# A nanobody against a Campylobacterota plasmid stabilization protein

A leucine on the face of a helix, with a lysine to one side and acidic residues to the other, marks the middle of this site. The target is a plasmid stabilization system protein from Campylobacterota, and the binder is a 113-residue nanobody.

Target sequence: MVYNIQYDPKALKQLKKLDKSIALLILDGIEEFASNPVLTKIKKLKTPFDGAYRLRICDYRVVFYQEDNLMLISKIAHRKDVYI

Starting nanobody: DVQLVESGGGLVQPGGSLRLSCAASESGFAYKAMAWYRQGPGEQRELVAVIYVAGIIIYADSVKGRFTISRDNAKNMVYLLMSNLRPEDTAVYYCNRRDREPWGQGTQVTVSS

Computed backbone of the complex, before any changes:
Amino acid sequence: MVYNIQYDPKALKQLKKLDKSIALLILDGIEEFASNPVLTKIKKLKTPFDGAYRLRICDYRVVFYQEDNLMLISKIAHRKDVYI
Amino acid sequence: DVQLVESGGGLVQPGGSLRLSCAASESGFAYKAMAWYRQGPGEQRELVAVIYVAGIIIYADSVKGRFTISRDNAKNMVYLLMSNLRPEDTAVYYCNRRDREPWGQGTQVTVSS
Repeated sequence: MVYNIQYDPKALKQLKKLDKSIALLILDGIEEFASNPVLTKIKKLKTPFDGAYRLRICDYRVVFYQEDNLMLISKIAHRKDVYI
Repeated sequence: DVQLVESGGGLVQPGGSLRLSCAASESGFAYKAMAWYRQGPGEQRELVAVIYVAGIIIYADSVKGRFTISRDNAKNMVYLLMSNLRPEDTAVYYCNRRDREPWGQGTQVTVSS
């Protein structure tokens, strides 16, 4: 299954603050997952992020929601800055 | 099985412009991030620009504001419009799906007065 990706403006802002090499790594990882979803790479989140998933890319975490074929990226942060 | 053919290079004066093209033969092209790389004499291949499926574009600092990457998924084409060219842009330019084998032969861009 191939997801269509959309980025929440907050997630885009977070991405733009990262070093270019890290941003490339995260973008590559998000698009790889969207084109070939492997469920062992994600974790379903609980309260207060009910309905969201977390994808790990190195020391970073990507929080996203999915509905039908849409993958909405809501947060991108270093693992130490993410409450999950 | 994947073939990437770069074209559009040539000799150009400083300040000039060129448009590079990359033709891909692989089906499913529309679902892959595509990039331009370059390799100057005696240098390692370096990333120039990336265009992601979702439309996000990343440029190397050395070309930001002067180069524009774009894609036409219906034609399986990736483009690099180069403006205000400098001698340091002289290199063989390659398109690729983010540093993956195989590489094409590339297209030579030479910026010289």

Numbering is sequential along each chain rather than by an antibody scheme. All structures and effects on binding described here are estimates from structure prediction, and none was measured.

That leucine, target L24, lay against binder L47 in the framework and V50, Y52 and I58 in CDR2. Binder I56 reached target Y7, L12 and L27. Around this nonpolar patch, target K20 paired with binder D61, target D28 with binder Y52 and R98, and target E31 with the backbone of binder V53 and A54. Each variant was compared with its parent, the best design up to that point.

## 1. Y31F/K32E/I57T/R100K

With Y31F/K32E/I57T/R100K, the modelled interface deteriorated. Binder Y31 in CDR1 had only grazed target V2, and R100 in CDR3 had grazed target E32, while binder K32 and I57 had no lasting partners. The variant could not be placed reliably. Reversing the charge at binder position 32 may have been unfavorable near an acidic surface, but no single replacement can be blamed.

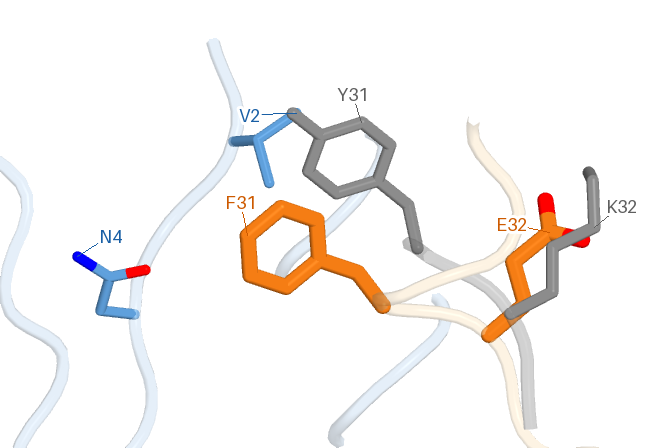
Y31F/K32E laid onto the parent's pose near target V2 and N4, with old side chains in gray, new ones in orange and target residues in blue. Dashes in these pictures mark polar contacts in a single prediction; the discussion ignores those that don't recur across predictions.

## 2. Y52K/V53Y/I58F/R100H

The replacements Y52K/V53Y/I58F/R100H made the modelled interface much worse. Binder Y52 had lain across target L24, L27, D28 and E31 and hydrogen-bonded to D28. Binder V53 had rested on target E31, and I58 on target K20, L24 and L27. No dependable binding arrangement emerged, plausibly because so much of CDR2 changed shape at once.

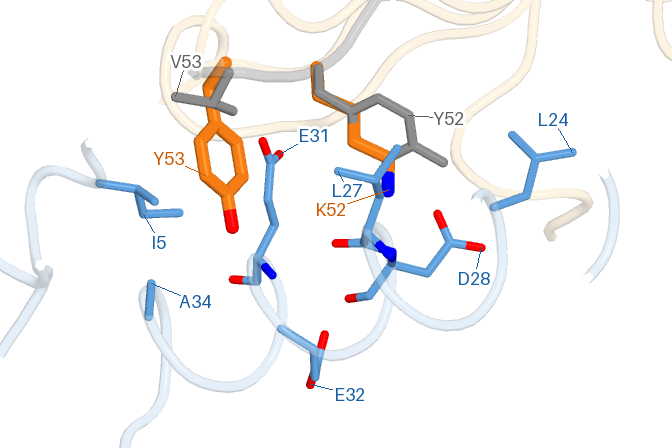
Y52K/V53Y laid onto the parent's pose, facing target L24, L27, D28 and E31.

## 3. I58S

I58S caused the modelled interface to deteriorate. The CDR2 isoleucine had spanned target K20, L24 and L27, whereas serine touched only L24, and the nanobody sat differently on the target. A small polar side chain probably could not cover the leucines and the aliphatic stem of the lysine.

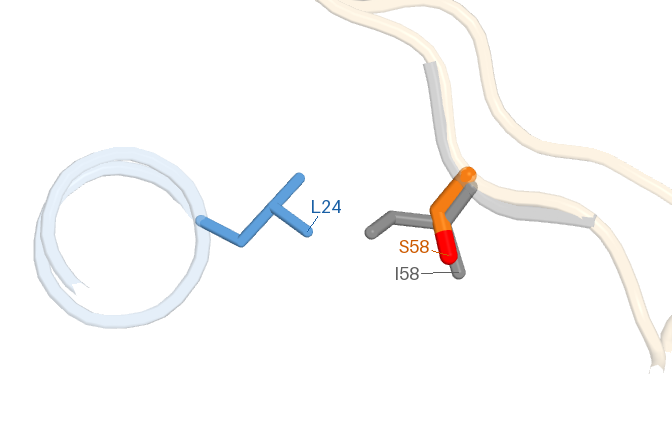
I58S beside target L24, with the old binder laid onto the new pose.

## 4. Y31R/V53N/I56Y/I58Y

A large deterioration of the modelled interface followed Y31R/V53N/I56Y/I58Y. Binder I56 and I58 had together covered much of the nonpolar patch, from target Y7 and L12 to L24 and L27. Tyrosines may have been too bulky there, although the variant's placement was uncertain and the changes at binder positions 31 and 53 could also have contributed.

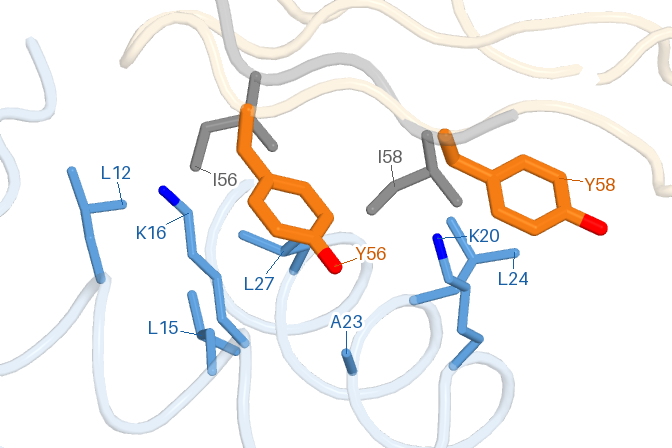
I56Y/I58Y among target L12, L15, K20, L24 and L27.

## 5. Y31I

On its own, Y31I left the modelled interface far poorer, and the prediction no longer settled on a docking position. The CDR1 tyrosine had made only glancing contact with target V2, so the contacts do not explain a loss of this size. An effect of the branched side chain on loop shape is one possibility.

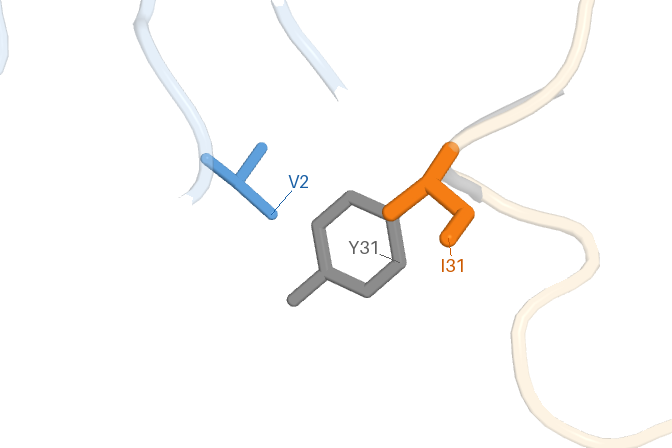
Y31I laid onto the parent's pose near target V2.

## 6. Y52M

The modelled interface deteriorated sharply with Y52M. Tyrosine had offered a flat ring to target L24 and L27 and a hydrogen bond to target D28. Methionine is nonpolar but flexible and has no hydroxyl. The variant lacked a trustworthy placement, suggesting that this parent relied on the ring, the hydroxyl or both.

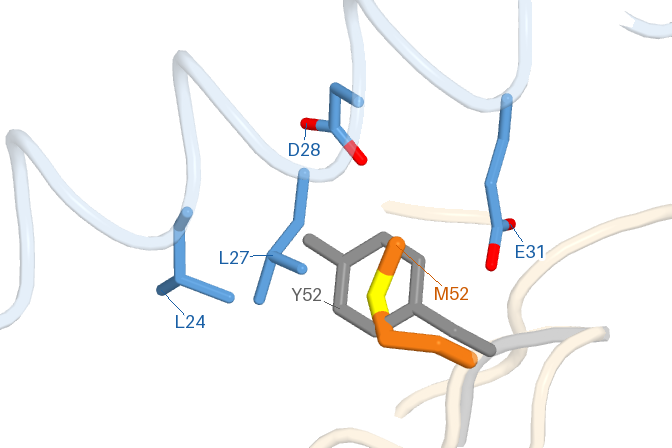
Y52M facing target L24, L27, D28 and E31.

## 7. G28N

G28N improved the modelled interface and became the new parent. Neither glycine nor asparagine at this CDR1 position held a steady contact with the target, but nearby binder Y31 now rested against target M1. The benefit was presumably indirect, since replacing a glycine restricts the backbone and may have helped position the loop.

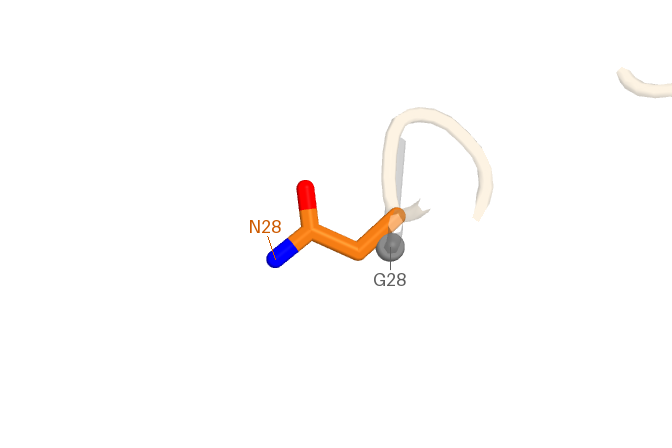
G28N in the binder, with no target residue close enough to be drawn.

## 8. R98K

Although R98K kept the positive charge, the modelled interface deteriorated greatly. The CDR3 arginine had formed a salt bridge with target D28, and the lysine variant could not be docked with any certainty. Arginine reaches farther and can meet a carboxylate with paired hydrogen bonds, so charge alone was apparently insufficient in this setting.

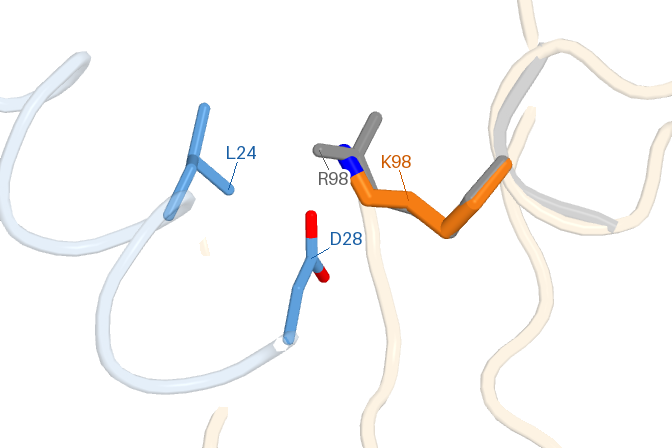
R98K laid onto the parent's pose beside target L24 and D28.

## 9. N28G/A30G/Y31I/K32E

Rewriting CDR1 with N28G/A30G/Y31I/K32E brought a steep decline in the modelled interface. Of these binder residues, only Y31 had held a steady contact, with target M1. The variant undid the helpful G28N, added another flexible glycine and repeated Y31I, which had been harmful alone. Any of these could account for its ill-defined placement.

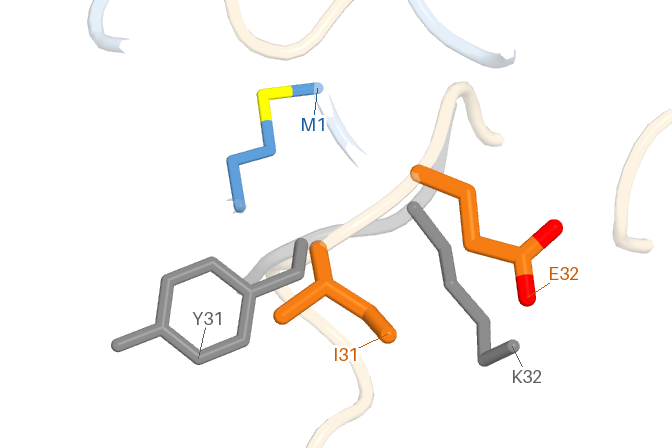
Y31I/K32E laid onto the parent's pose near target M1.

## 10. Y31H/Y52D/A54L/R98P

Y31H/Y52D/A54L/R98P also made the modelled interface deteriorate severely, leaving no credible arrangement of the complex. In this parent, binder Y52 hydrogen-bonded to both target D28 and the backbone of L24, and binder A54 fitted against target I5. The variant removed both Y52 and R98 as partners of target D28 and put a negative charge near it. Repulsion and crowding by the leucine are plausible causes, but neither was isolated.

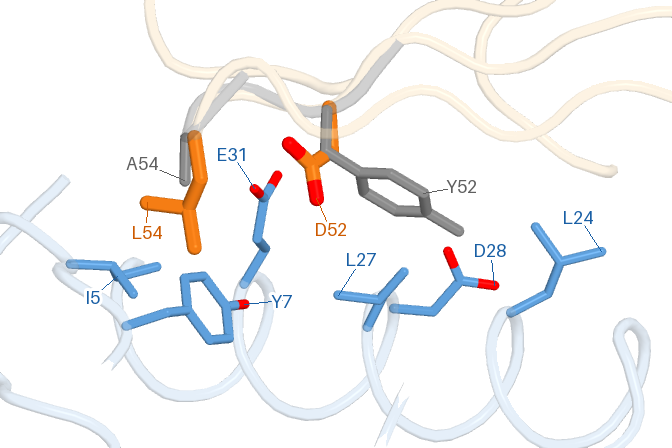
Y52D/A54L laid onto the parent's pose near target I5, Y7, L24, D28 and E31.

## 11. Y52R

With Y52R, the modelled interface was much weaker. Arginine might in principle pair with target D28 or E31, but no reliable binding geometry appeared. The tyrosine had also covered target L24 and L27, and a charged group probably suited that nonpolar surface poorly.

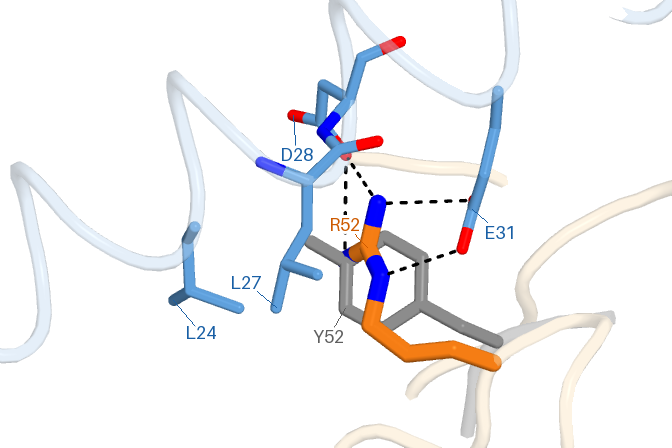
Y52R facing target L24, L27, D28 and E31.

## 12. Y31F/V50A/Y52M/R98I

Y31F/V50A/Y52M/R98I left the modelled interface about level, and the parent was retained. Binder M52 covered the same target residues as the tyrosine, without its hydrogen bonds. Binder A50 still touched target L24, and I98 lay against target L24 and D28. Binder F31 lost target M1, and A54 lost target I5.

Other binder residues picked up contacts: R97 took over the salt bridge to target D28, K32 paired with target E32, and L47 reached target K20. This reorganization may explain why Y52M was tolerated here despite its large cost alone in variant 6.

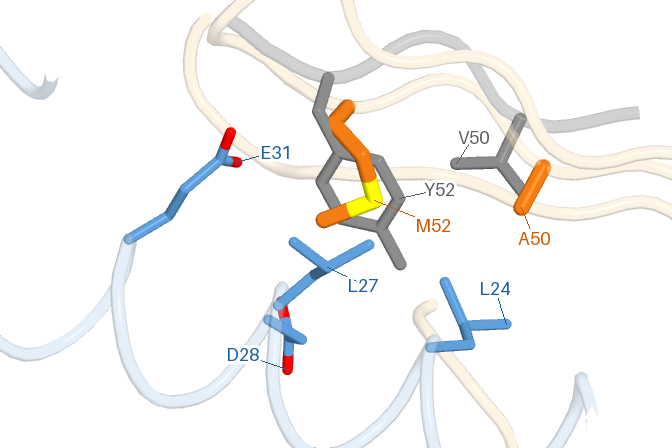
Y52M/V50A beside target L24, L27, D28 and E31.

## 13. V53T

The modelled interface was essentially unchanged by V53T, which was not carried forward at this point. Threonine resembles valine in shape, and it kept the backbone hydrogen bond to target E31 while adding one from its hydroxyl. Losses may have offset that gain. Binder positions 53 and 31 lost target M1, with Y31 shifting to target V2. Binder V50 lost target L24, and Y52 lost its bond to that residue's backbone.

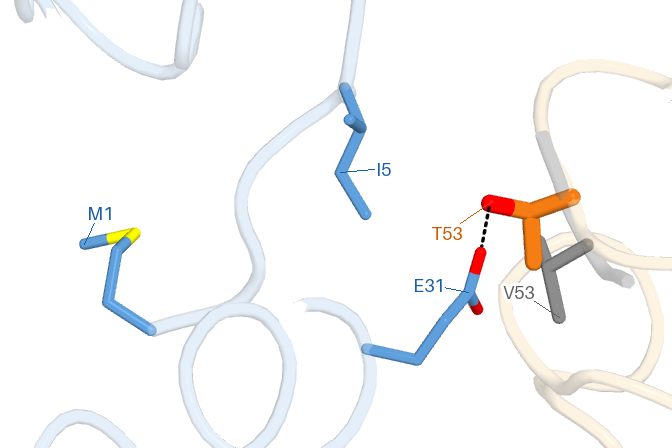
V53T near target M1, I5 and E31.

## 14. Y52K

Y52K produced a major deterioration of the modelled interface. The tyrosine's packing and hydrogen bonds gave way to an uncertain placement. As with arginine, a positive charge near target D28 and E31 apparently did not compensate for poorer coverage of target L24 and L27.

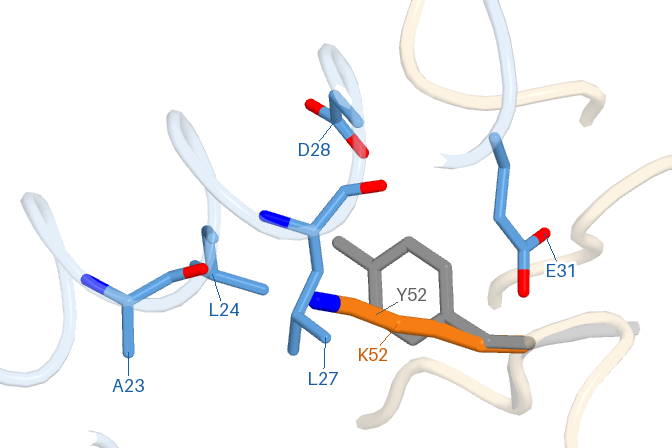
Y52K laid onto the parent's pose, facing target L24, L27, D28 and E31.

## 15. Y31D/V53T/D99N/R100G

The modelled interface improved with Y31D/V53T/D99N/R100G, and this variant became the parent. Binder D31 stayed against target M1 and added a hydrogen bond to its backbone, a suitable role for a carboxylate at the start of a chain. Binder T53 again bonded to target E31 through both backbone and side chain. In CDR3, N99 lightly brushed target D28, while G100, like the arginine before it, had no steady partner.

The gain came despite the loss of binder V50's contact with target L24, Y52's bond to the L24 backbone and A54's contact with target I5. V53T had been neutral alone, so the other replacements or their combination probably mattered. D99N, for instance, removed a negative charge near target D28, but it was never tested separately.

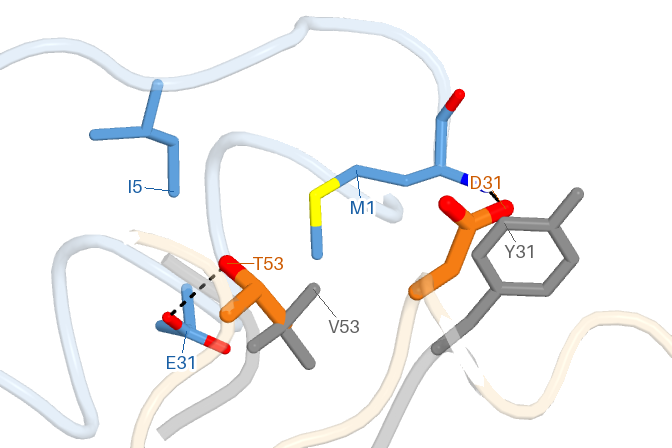
V53T/Y31D near target M1, I5 and E31.

## 16. I56P

I56P made no appreciable difference to the modelled interface and was not kept. Isoleucine had reached target Y7, L12, L15 and L27, whereas the shorter proline touched only Y7 and L27. Binder A54 regained target I5. A compact nonpolar residue seemed sufficient at this CDR2 position, perhaps helped by that neighboring contact.

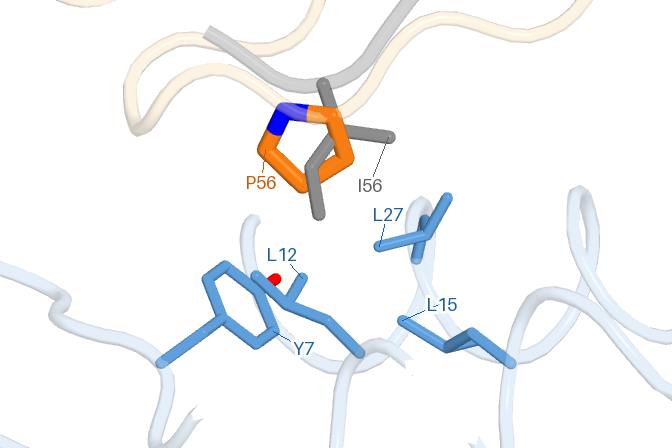
I56P among target Y7, L12, L15 and L27.

## 17. Y59P

After Y59P, the modelled interface held roughly steady, so the parent stayed. Binder Y59 in CDR2 had hydrogen-bonded to target K20 through its backbone, while proline made only marginal contact. That bond appeared dispensable, possibly because binder D61 already paired with the lysine.

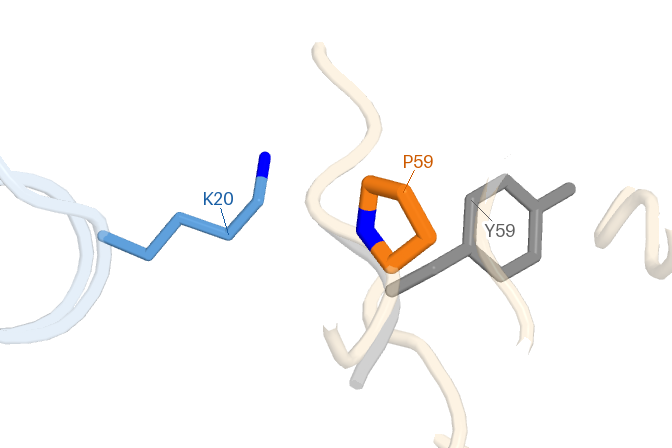
Y59P beside target K20.

## What the predictions favor

The best design was variant 15, carrying G28N/Y31D/V53T/D99N/R100G. Its modelled interface was far better than that of the starting nanobody and was predicted with confidence.

Final nanobody: DVQLVESGGGLVQPGGSLRLSCAASESNFADKAMAWYRQGPGEQRELVAVIYTAGIIIYADSVKGRFTISRDNAKNMVYLLMSNLRPEDTAVYYCNRRNGEPWGQGTQVTVSS

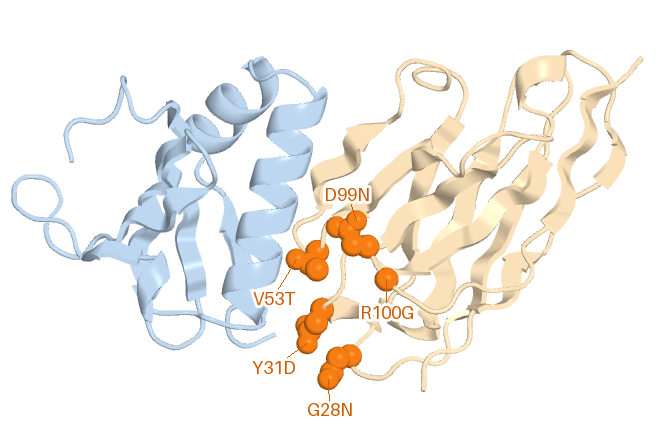
The whole final complex, with the target in pale blue, the binder in pale orange and side chains that differ from the start as orange spheres.

The predictions favor nonpolar coverage of target L24 and L27, extending toward Y7, L12 and L15. Binder L47, Y52, I56 and I58 supplied it, with A54 against target Y7. Position 58 preferred isoleucine to serine, while position 56 also accepted proline. Aromatic replacements at these two positions appeared only in combinations that fared badly.

Around that patch, the predictions favor well-placed polar partners. Target D28 was best served by binder Y52 and R98, although a reorganized interface using M52 and R97 matched its parent. Target E31 accepted hydrogen bonds from binder T53, and target K20 paired with binder D61, despite the like charge of binder K64 nearby. In CDR1, asparagine at 28 helped without touching the target, and aspartate at 31 engaged target M1 as part of a favorable combination.

The changes to avoid, on these predictions, are a charged residue at binder position 52, serine at 58, isoleucine at 31, and lone swaps of Y52 to methionine or R98 to lysine.